Interface replacements in an antibody Fv against an I9 family protease inhibitor

The target was a protease inhibitor I9 family protein from Bacillaceae, or possibly one domain of it. The site comprised its N-terminal segment and neighbouring strands, loops and helices.

Target sequence: MPTIYVDPLITMNTNEEITLIIHFRTLPAHAAVAIAKSSGYSLSQEKAEQEVEASHLRFRRDVQRFLSEVGIPFKINHIYKTVFNGVSLSIQGNKIPVLLQSPEIAAIYANKEFKINPPYLQY

Starting Fv: VH: EVQLVQSGPEVKKPGASIKVSCRASGYTFTDYAITWVRQAPGQGLEWMGWILVLFGRTNSAQKFQGRVTMTTDTSTSTAYMEVRSLRSDDTAVYYCARHPWYVTSYEYFEYWGQGTLVTVSS VL: DIVMTQSPLSLPVTLGQPASISCRSSRGLLDYNGRSDLNWFQQRPGQSPRRLIHNASNRDSGVPDRFSGSGSRTDFTLKISRVEAEDVGVYYCMQDLSTTYTFGQGTKVEIK

The predicted pose of the binder on its target:
């Protein structure tokens, strides 16, 4: 299982609703294209965008499997595909470990302005 | 202190099965994953699979799918790995290792069992 | 699966001299956080593996500073600045970028 980064500001020992900024392992298309080029191969913008769409379909399947089917309430507030690839999602804090079973998740951050700009935007 | 203690060496005949145990102590067993790795004599390390202990969810290398089963018993803090339909090329030392599946810092510790020699011979 | 290729597979060294081991992956190992998901393991004779380096260049706690990792994307190097007798063993690179981990073939370091 690839290791998931969890922002230490997130409190998991609560039954209160927490809004998470979830970053997917699948990079946004522009970042994926840039990294492919620097790695010595080409990746079309269109193919990279298809991978972004596929990542959201897989994540939707994951939340259905891990959350909906076991009766855990959640809400996807926003979907992001350009500045970063991921979602804003609200869930009870003590249910976050169940969500982290999704292999699509690279990192989760507290819902704060300075956390919306992931590290790969600095390439 | 974190420890992973594995079951002792075993000799098996082809066609049998083997179940290796890995008893964990010194940490909350359900907070981590257990990874299984094997090493044939004179050969390199080969990843077999992992289990997310809290959920019982597994993933394994393609070559082992269908004949390897990983389980846990949380009441005894013990992970198990079973290989069915043993062949002579399954002769190896089998290791368990603990690793996190999520972190709040990129500094973390890794711990290994002592290994279990399984010999498959006619 | 991501293929990990080490060279050399056998590395005879002289005590006190440097040693260098290469590892190449079949795809880039850069993760979301800008880190390369490449690990180096040491296995001394008769012992369990021990991780030396994680994220390509970060030494694990308790690992001597004569060990260093470098590299990026697909090309990685483990260096031992001055080989000691206790450094004899087999060294493996391993990727944990994907949910299916893979090891390199190993490099046997021995004193000549």
């Amino acid at each position: 299982m690839p290791t998931i980064y969890v922002d230490p500001l997130i409190t998991m020992n609560t039954n209160e609703e927490i809004t998470l900024i979830i970053h997917f392992r699948t990079l946004p298309a522009h970042a994926a294209v840039a990294i492919a080029k620097s790695s010595g191969y080409s990746l079309s913008q269109e193919k990279a965008e298809q991978e972004v769409e596929a990542s959201h379909l897989r994540f939707r399947r994951d939340v259905q499997r891990f959350l909906s089917e076991v009766g855990i309430p959640f809400k996807i507030n926003h979907i992001y595909k350009t500045v970063f690839n991921g979602v804003s999602l609200s869930i009870q804090g003590n249910k976050i470990p169940v969500l982290l079973q999704s292999p699509e998740i690279a990192a989760i951050y507290a819902n704060k302005e300075f956390k919306i700009n992931p590290p790969y935007l600095q390439y | 202190e974190v420890q992973l203690v594995q079951s002792g060496p075993e000799v098996k005949k082809p066609g049998a099965s083997i179940k290796v145990s890995c008893r964990a102590s010194g940490y909350t067993f359900t907070d981590y994953a257990i990874t299984w790795v094997r090493q044939a004599p004179g050969q390199g390390l080969e990843w077999m699979g992992w289990i997310l202990v809290l959920f019982g969810r597994t993933n394994s290398a393609q070559k082992f799918q269908g004949r390897v089963t990983m389980t846990t018993d949380t009441s005894t803090s013990t992970a198990y790995m079973e290989v069915r339909s043993l062949r002579s090329d399954d002769t190896a030392v089998y290791y368990c290792a603990r690793h996190p599946w999520y972190v709040t810092s990129y500094e973390y510790f890794e711990y290994w069992g002592q290994g279990t020699l399984v010999t498959v011979s006619s | 699966d991501i293929v990990m290729t080490q060279s050399p597979l056998s590395l005879p060294v002289t005590l006190g001299q440097p040693a260098s081991i290469s590892c190449r992956s079949s795809r880039g190992l850069l993760d979301y956080n800008g880190r390369s998901d490449l690990n180096w393991f040491q296995q001394r004779p008769g012992q369990s593996p021990r991780r030396l380096i994680h994220n390509a260049s970060n030494r694990d706690s308790g690992v001597p500073d004569r060990f260093s990792g470098s590299g990026s994307r697909t090309d990685f190097t483990l260096k031992i600045s001055r080989v000691e007798a206790e450094d004899v063993g087999v060294y493996y690179c391993m990727q944990d970028l994907s949910t299916t981990y893979t090891f390199g073939q190993g490099t046997k370091v021995e004193i000549k």

All structures and binding changes came from computational prediction, not from laboratory measurement. Binder residues are marked HC (heavy chain) or LC (light chain) and numbered sequentially along each chain; unmarked residues belong to the target.

The first variant carried LC Y32R in CDR-L1, where the tyrosine lay against target His23, Leu27, Ala106 and Tyr120. With this replacement, binding was predicted to weaken greatly relative to the starting design, the initial parent. No reliable bound structure emerged. A flexible, charged arginine probably suited this largely nonpolar patch poorly.

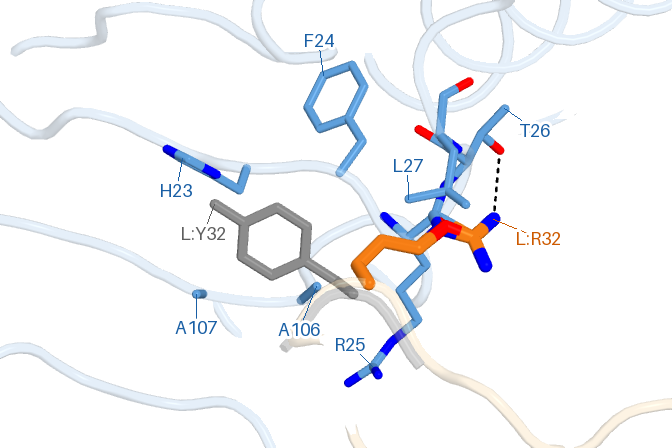
LC Y32R is shown with the old side chain in gray, the new one in orange and target residues, including His23, Leu27 and Ala106, in blue. Dashes in these pictures mark polar contacts in a single prediction; the description keeps to bonds found in a majority of the models.

The next variant combined LC Y32R with HC L52S, which replaced a CDR-H2 leucine touching Met1. The pair sharply reduced predicted binding and again left the complex uncertain. Because LC Y32R had done this alone, the effect of the serine could not be judged.

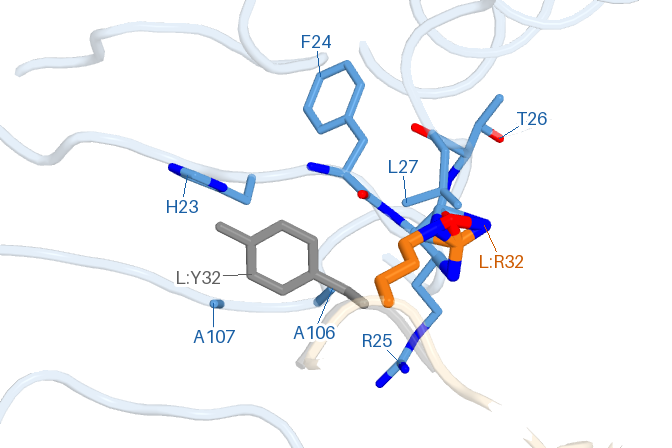
LC Y32R is shown beside target His23 to Leu27, Ala106 and Ala107.

LC D31N and LC D96R replaced two aspartates, one in CDR-L1 with no consistent target contact and one in CDR-L3 that grazed Pro2. Set against the parent, this variant was a much stronger predicted binder, and it became the new parent. LC Asn31 hydrogen-bonded to Arg25, LC Arg96 remained at the margin of Pro2, and HC Phe55 gained contact with Pro97. The new hydrogen bond and the more positive charge may both have helped, but their effects were not separated.

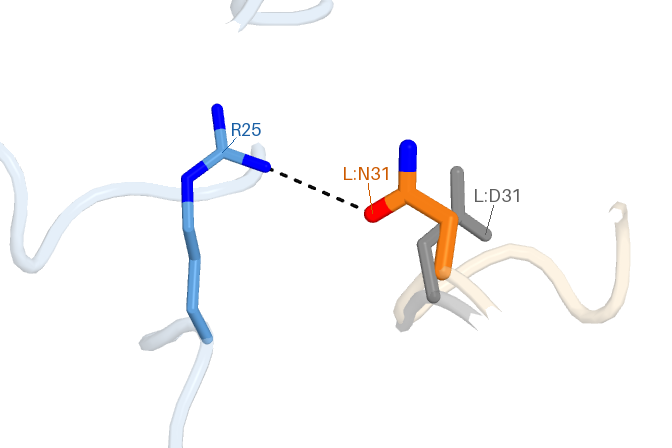
LC D31N is shown with target Arg25.

LC Y32Q was then paired with LC L97Y in CDR-L3. In the parent, the tyrosine hydrogen-bonded to His23 and also touched Ala106 and Ala107, while the leucine only brushed Pro2. When both were replaced, binding was expected to strengthen, and the variant was carried forward. LC Gln32 hydrogen-bonded to the backbone of Phe24 and Asn85 and settled against Leu27, Pro28 and Phe84. LC Tyr97 lay against Arg25, and LC Asn31 added packing with Arg25 and Ala106. A neutral amide can satisfy exposed backbone groups and an aromatic ring can cover an arginine, so either replacement could have supplied the gain.

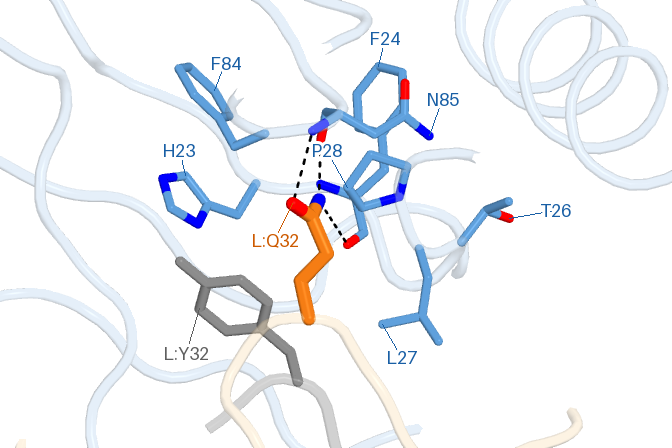
LC Y32Q is shown among target Phe24, Leu27, Pro28, Phe84 and Asn85.

LC G34Y added a ring in CDR-L1, where the glycine scarcely reached Leu121. It left modelled binding about as it was, and the parent was kept. The tyrosine met Ile35, but this contact may have been too peripheral to matter, or offset by the loss of glycine's backbone freedom.

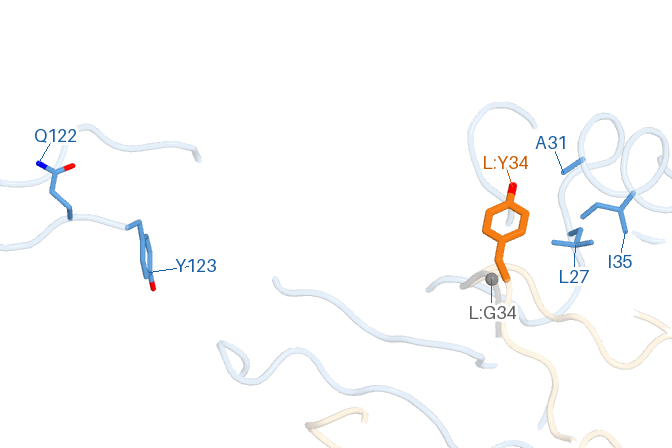
LC G34Y is shown near target Leu27, Ala31 and Ile35.

LC N33S was tested with LC Y101I. The CDR-L1 asparagine lightly touched Tyr5, His23, Ala106, Ala107, Tyr109 and Leu121, and the CDR-L3 tyrosine lay against Met1 and hydrogen-bonded to its backbone. The variant was a weaker predicted binder than the parent and was dropped. LC Ser33 held no lasting contact, and LC Ile101 lost the hydrogen bond and most of the packing. These losses apparently outweighed new heavy-chain hydrogen bonds to Thr3 and Gln101, though neither replacement was isolated.

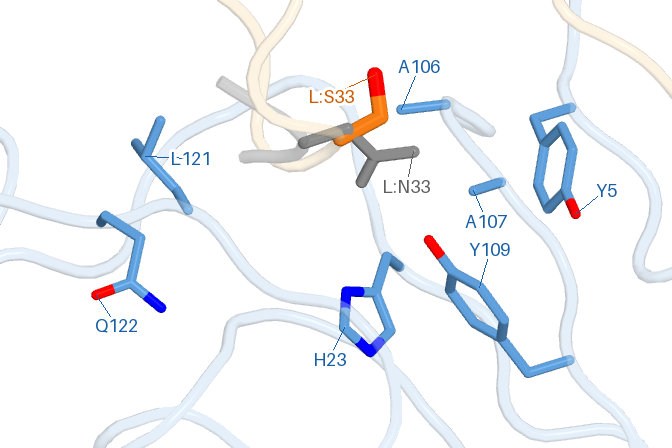
LC N33S is shown with target Tyr5, His23, Ala106, Ala107 and Tyr109.

HC F55S replaced a CDR-H2 phenylalanine resting on Pro97, Val98 and Gln101, while LC Y101H replaced the tyrosine at Met1. With both applied, computed binding fell steeply, and the parent stood. LC His101 preserved the packing and hydrogen bond with Met1. HC Ser55 hydrogen-bonded to Gln101 but no longer covered Pro97 or Val98. Lost hydrophobic contact on this helix was the likelier cause, although a cost from the histidine could not be excluded.

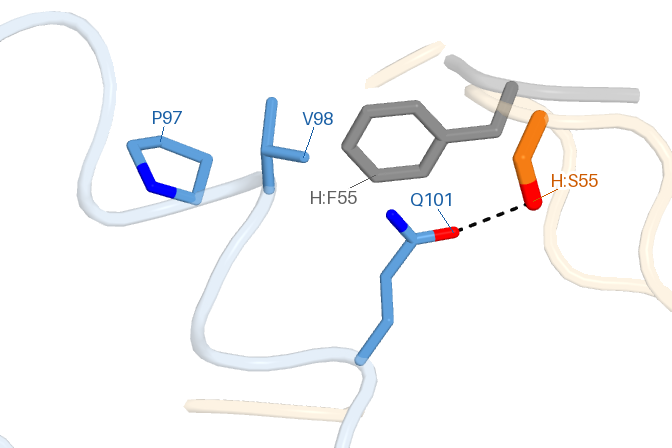
HC F55S is shown against target Pro97, Val98 and Gln101.

LC Q32W and LC D37W placed two tryptophans in CDR-L1, replacing the glutamine bonded to Phe24 and Asn85 and an aspartate just within reach of Pro2. They greatly weakened predicted binding and were not kept. LC Trp32 lay instead against Ala106, Ala107 and Tyr109, bonding to the Ala106 backbone, and LC Trp37 met Thr3. LC Asn31 lost its packing with Arg25 and Ala106, and framework LC Arg73 left Ile35. One or both bulky rings may have disturbed the fit of the loop.

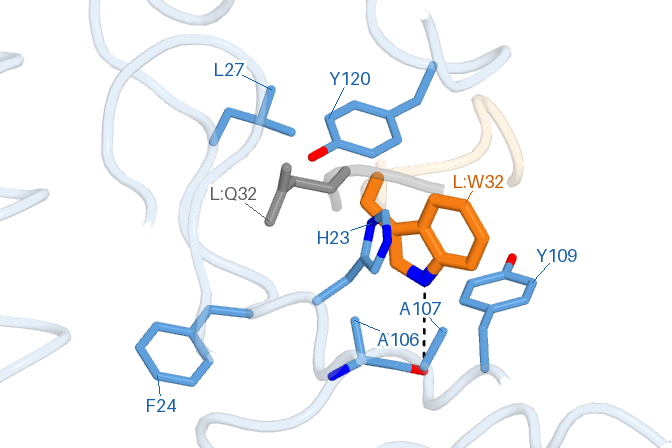
LC Q32W is shown among target His23, Phe24, Ala106, Ala107 and Tyr109.

LC R96I replaced an arginine that only skimmed Met1 and Pro2. Compared with the parent, the variant was modelled as a weaker binder, so the arginine stayed. The isoleucine made equally slight contact with Pro2 and Thr3, and HC His99 and HC Pro100 gained hydrogen bonds to Thr3. The contacts did not explain the decline; a longer-range effect of charge was one possibility.

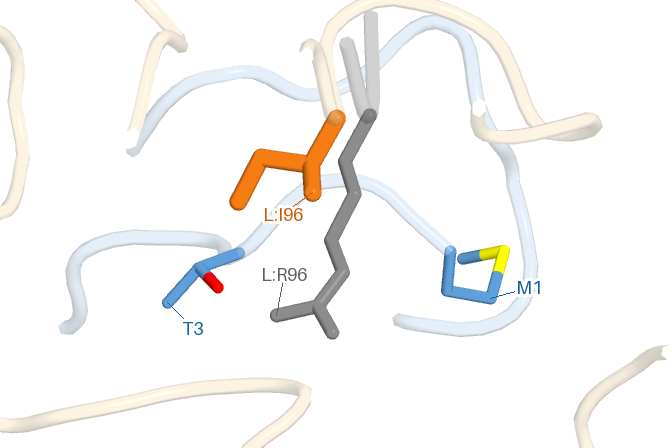
LC R96I is shown near target Met1 and Thr3.

LC D37Y was a single replacement of the aspartate at the edge of Pro2. When it was applied, binding was predicted to strengthen, and the variant became the parent. The tyrosine lay against both Pro2 and Arg25. LC Asn33 gained a hydrogen bond to His23 and HC Trp101 regained Pro97, while light-chain contacts with Phe84 and Tyr41 lapsed. The ring probably bridged a gap between the N-terminus and Arg25 that the short aspartate had left open.

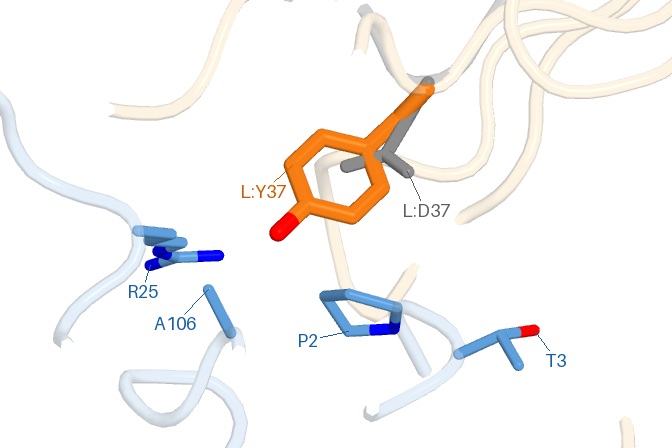
LC D37Y is shown with target Pro2, Thr3, Arg25 and Ala106.

HC Y102N replaced a CDR-H3 tyrosine nestled among Ile4, Val6, Met12 and Leu100. It severely reduced expected binding and was discarded. The Fv could not be placed with confidence. A small, polar asparagine presumably could not cover this hydrophobic cluster as the ring had.

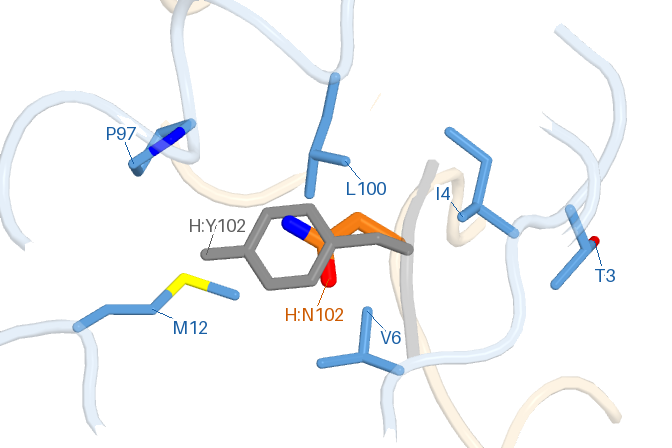
HC Y102N is shown among target Ile4, Val6, Met12 and Leu100.

HC V103T was combined with the reversion LC Y97L. The CDR-H3 valine touched Thr3 and made main-chain hydrogen bonds with Ile4 and Val6, and the tyrosine covered Arg25. This variant was a far weaker predicted binder than the parent, which was retained. HC Thr103 kept the valine's contacts. LC Leu97 kept a backbone hydrogen bond to Arg25 but lost the packing, and LC Asn31 no longer lay against Arg25 or Ala106. Either the uncovering of Arg25 or the burial of a threonine hydroxyl could have been responsible.

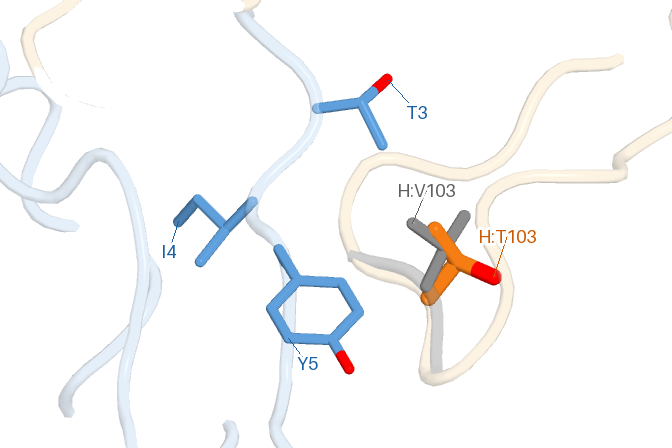
HC V103T is shown beside target Thr3, Ile4 and Tyr5.

HC F55S was next paired with HC Y106G, replacing the phenylalanine on the Pro97 helix and a CDR-H3 tyrosine lying against Tyr5. With these replacements, binding was expected to weaken greatly, and neither was adopted. No dependable complex was obtained. Loss of aromatic packing at either site, or both, was a plausible cause.

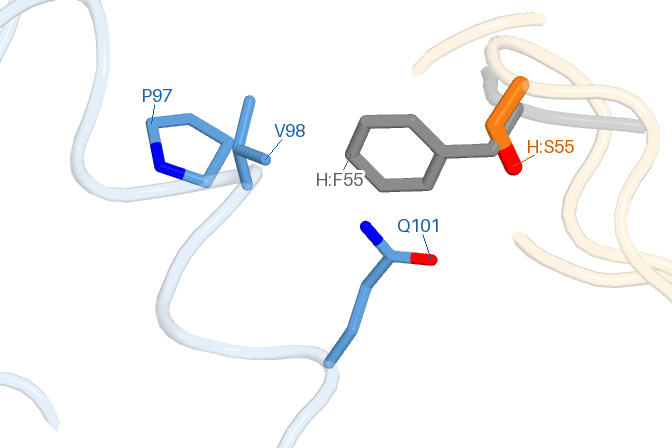
HC F55S is shown with target Pro97, Val98 and Gln101, with the variant superimposed on the parent's pose.

HC R57N replaced a CDR-H2 arginine that sat near the like-charged Arg65, leaned on Phe66 and hydrogen-bonded to the Gln101 backbone. It lowered predicted binding by a large margin, and the parent was kept. The binding mode became uncertain. The long arginine's packing and hydrogen bond were probably worth more than any relief of charge repulsion.

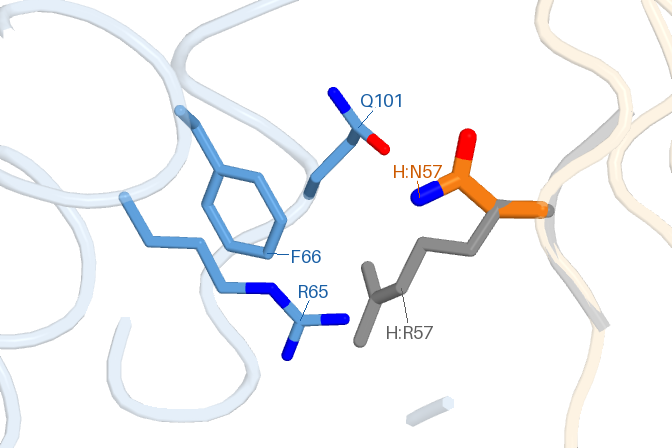
HC R57N is shown with target Arg65, Phe66 and Gln101, with the variant overlaid on the parent's pose.

HC F55S was also combined with LC Y37L, changing the residues that lay on the Pro97 helix and between Pro2 and Arg25, respectively. Against the parent, this variant was a much weaker computed binder and was set aside. It gave no trustworthy structure. Every variant containing HC F55S had fared very poorly, which suggested a need for the phenylalanine, but neither it nor LC Y37L was tested alone.

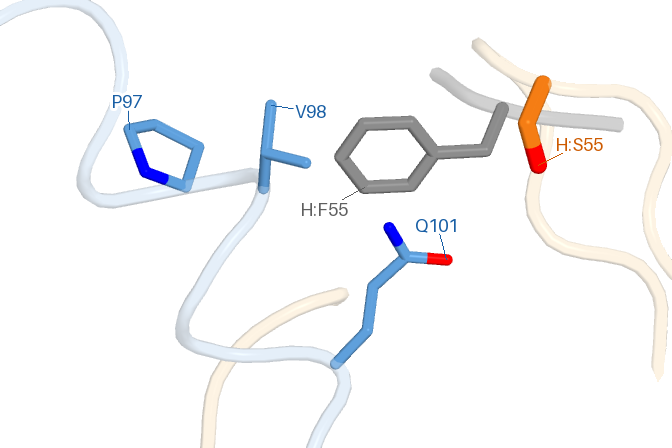
HC F55S is shown near target Pro97, Val98 and Gln101, with the variant placed in the parent's pose.

The best design carried LC D31N, LC Y32Q, LC D37Y, LC D96R and LC L97Y, with the heavy chain unchanged. It was predicted to bind far more strongly than the starting Fv, and its interface was modelled with confidence.

Final Fv: VH: EVQLVQSGPEVKKPGASIKVSCRASGYTFTDYAITWVRQAPGQGLEWMGWILVLFGRTNSAQKFQGRVTMTTDTSTSTAYMEVRSLRSDDTAVYYCARHPWYVTSYEYFEYWGQGTLVTVSS VL: DIVMTQSPLSLPVTLGQPASISCRSSRGLLNQNGRSYLNWFQQRPGQSPRRLIHNASNRDSGVPDRFSGSGSRTDFTLKISRVEAEDVGVYYCMQRYSTTYTFGQGTKVEIK

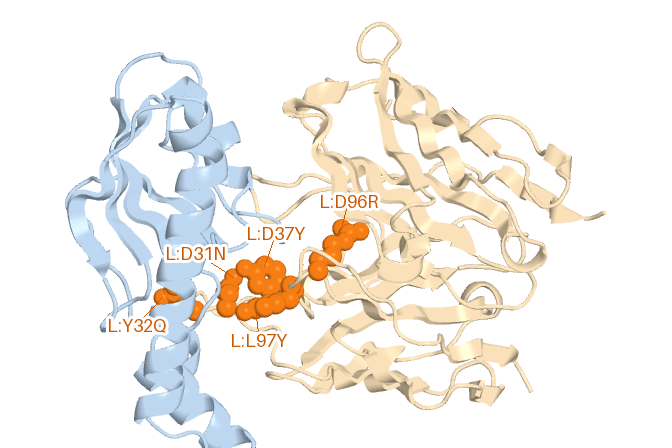
The whole final complex is shown with the target in pale blue, the binder in pale orange and the side chains that differ from the start as orange spheres.

Overall, the predictions favored a CDR-H3 that paired its backbone with Ile4 and Val6 through HC Trp101 and HC Val103, and set an aromatic ring, HC Tyr102, on the adjacent hydrophobic cluster. In CDR-H2 they favored the long HC Arg57 at Phe66 and Gln101 and, less certainly, the hydrophobic HC Phe55 on Pro97 and Val98.

In the light chain, they favored LC Tyr37 between Pro2 and Arg25, and LC Arg96 despite its slight contact. Paired replacements also supported the neutral amides LC Asn31 at Arg25 and LC Gln32 at the Phe24 and Asn85 backbone, the ring of LC Tyr97 on Arg25, and retention of the hydrogen-bonding LC Asn33 and LC Tyr101. The predictions argued against arginine at LC position 32, tryptophans together at LC positions 32 and 37, and short side chains in place of the heavy chain's contacting rings and arginine.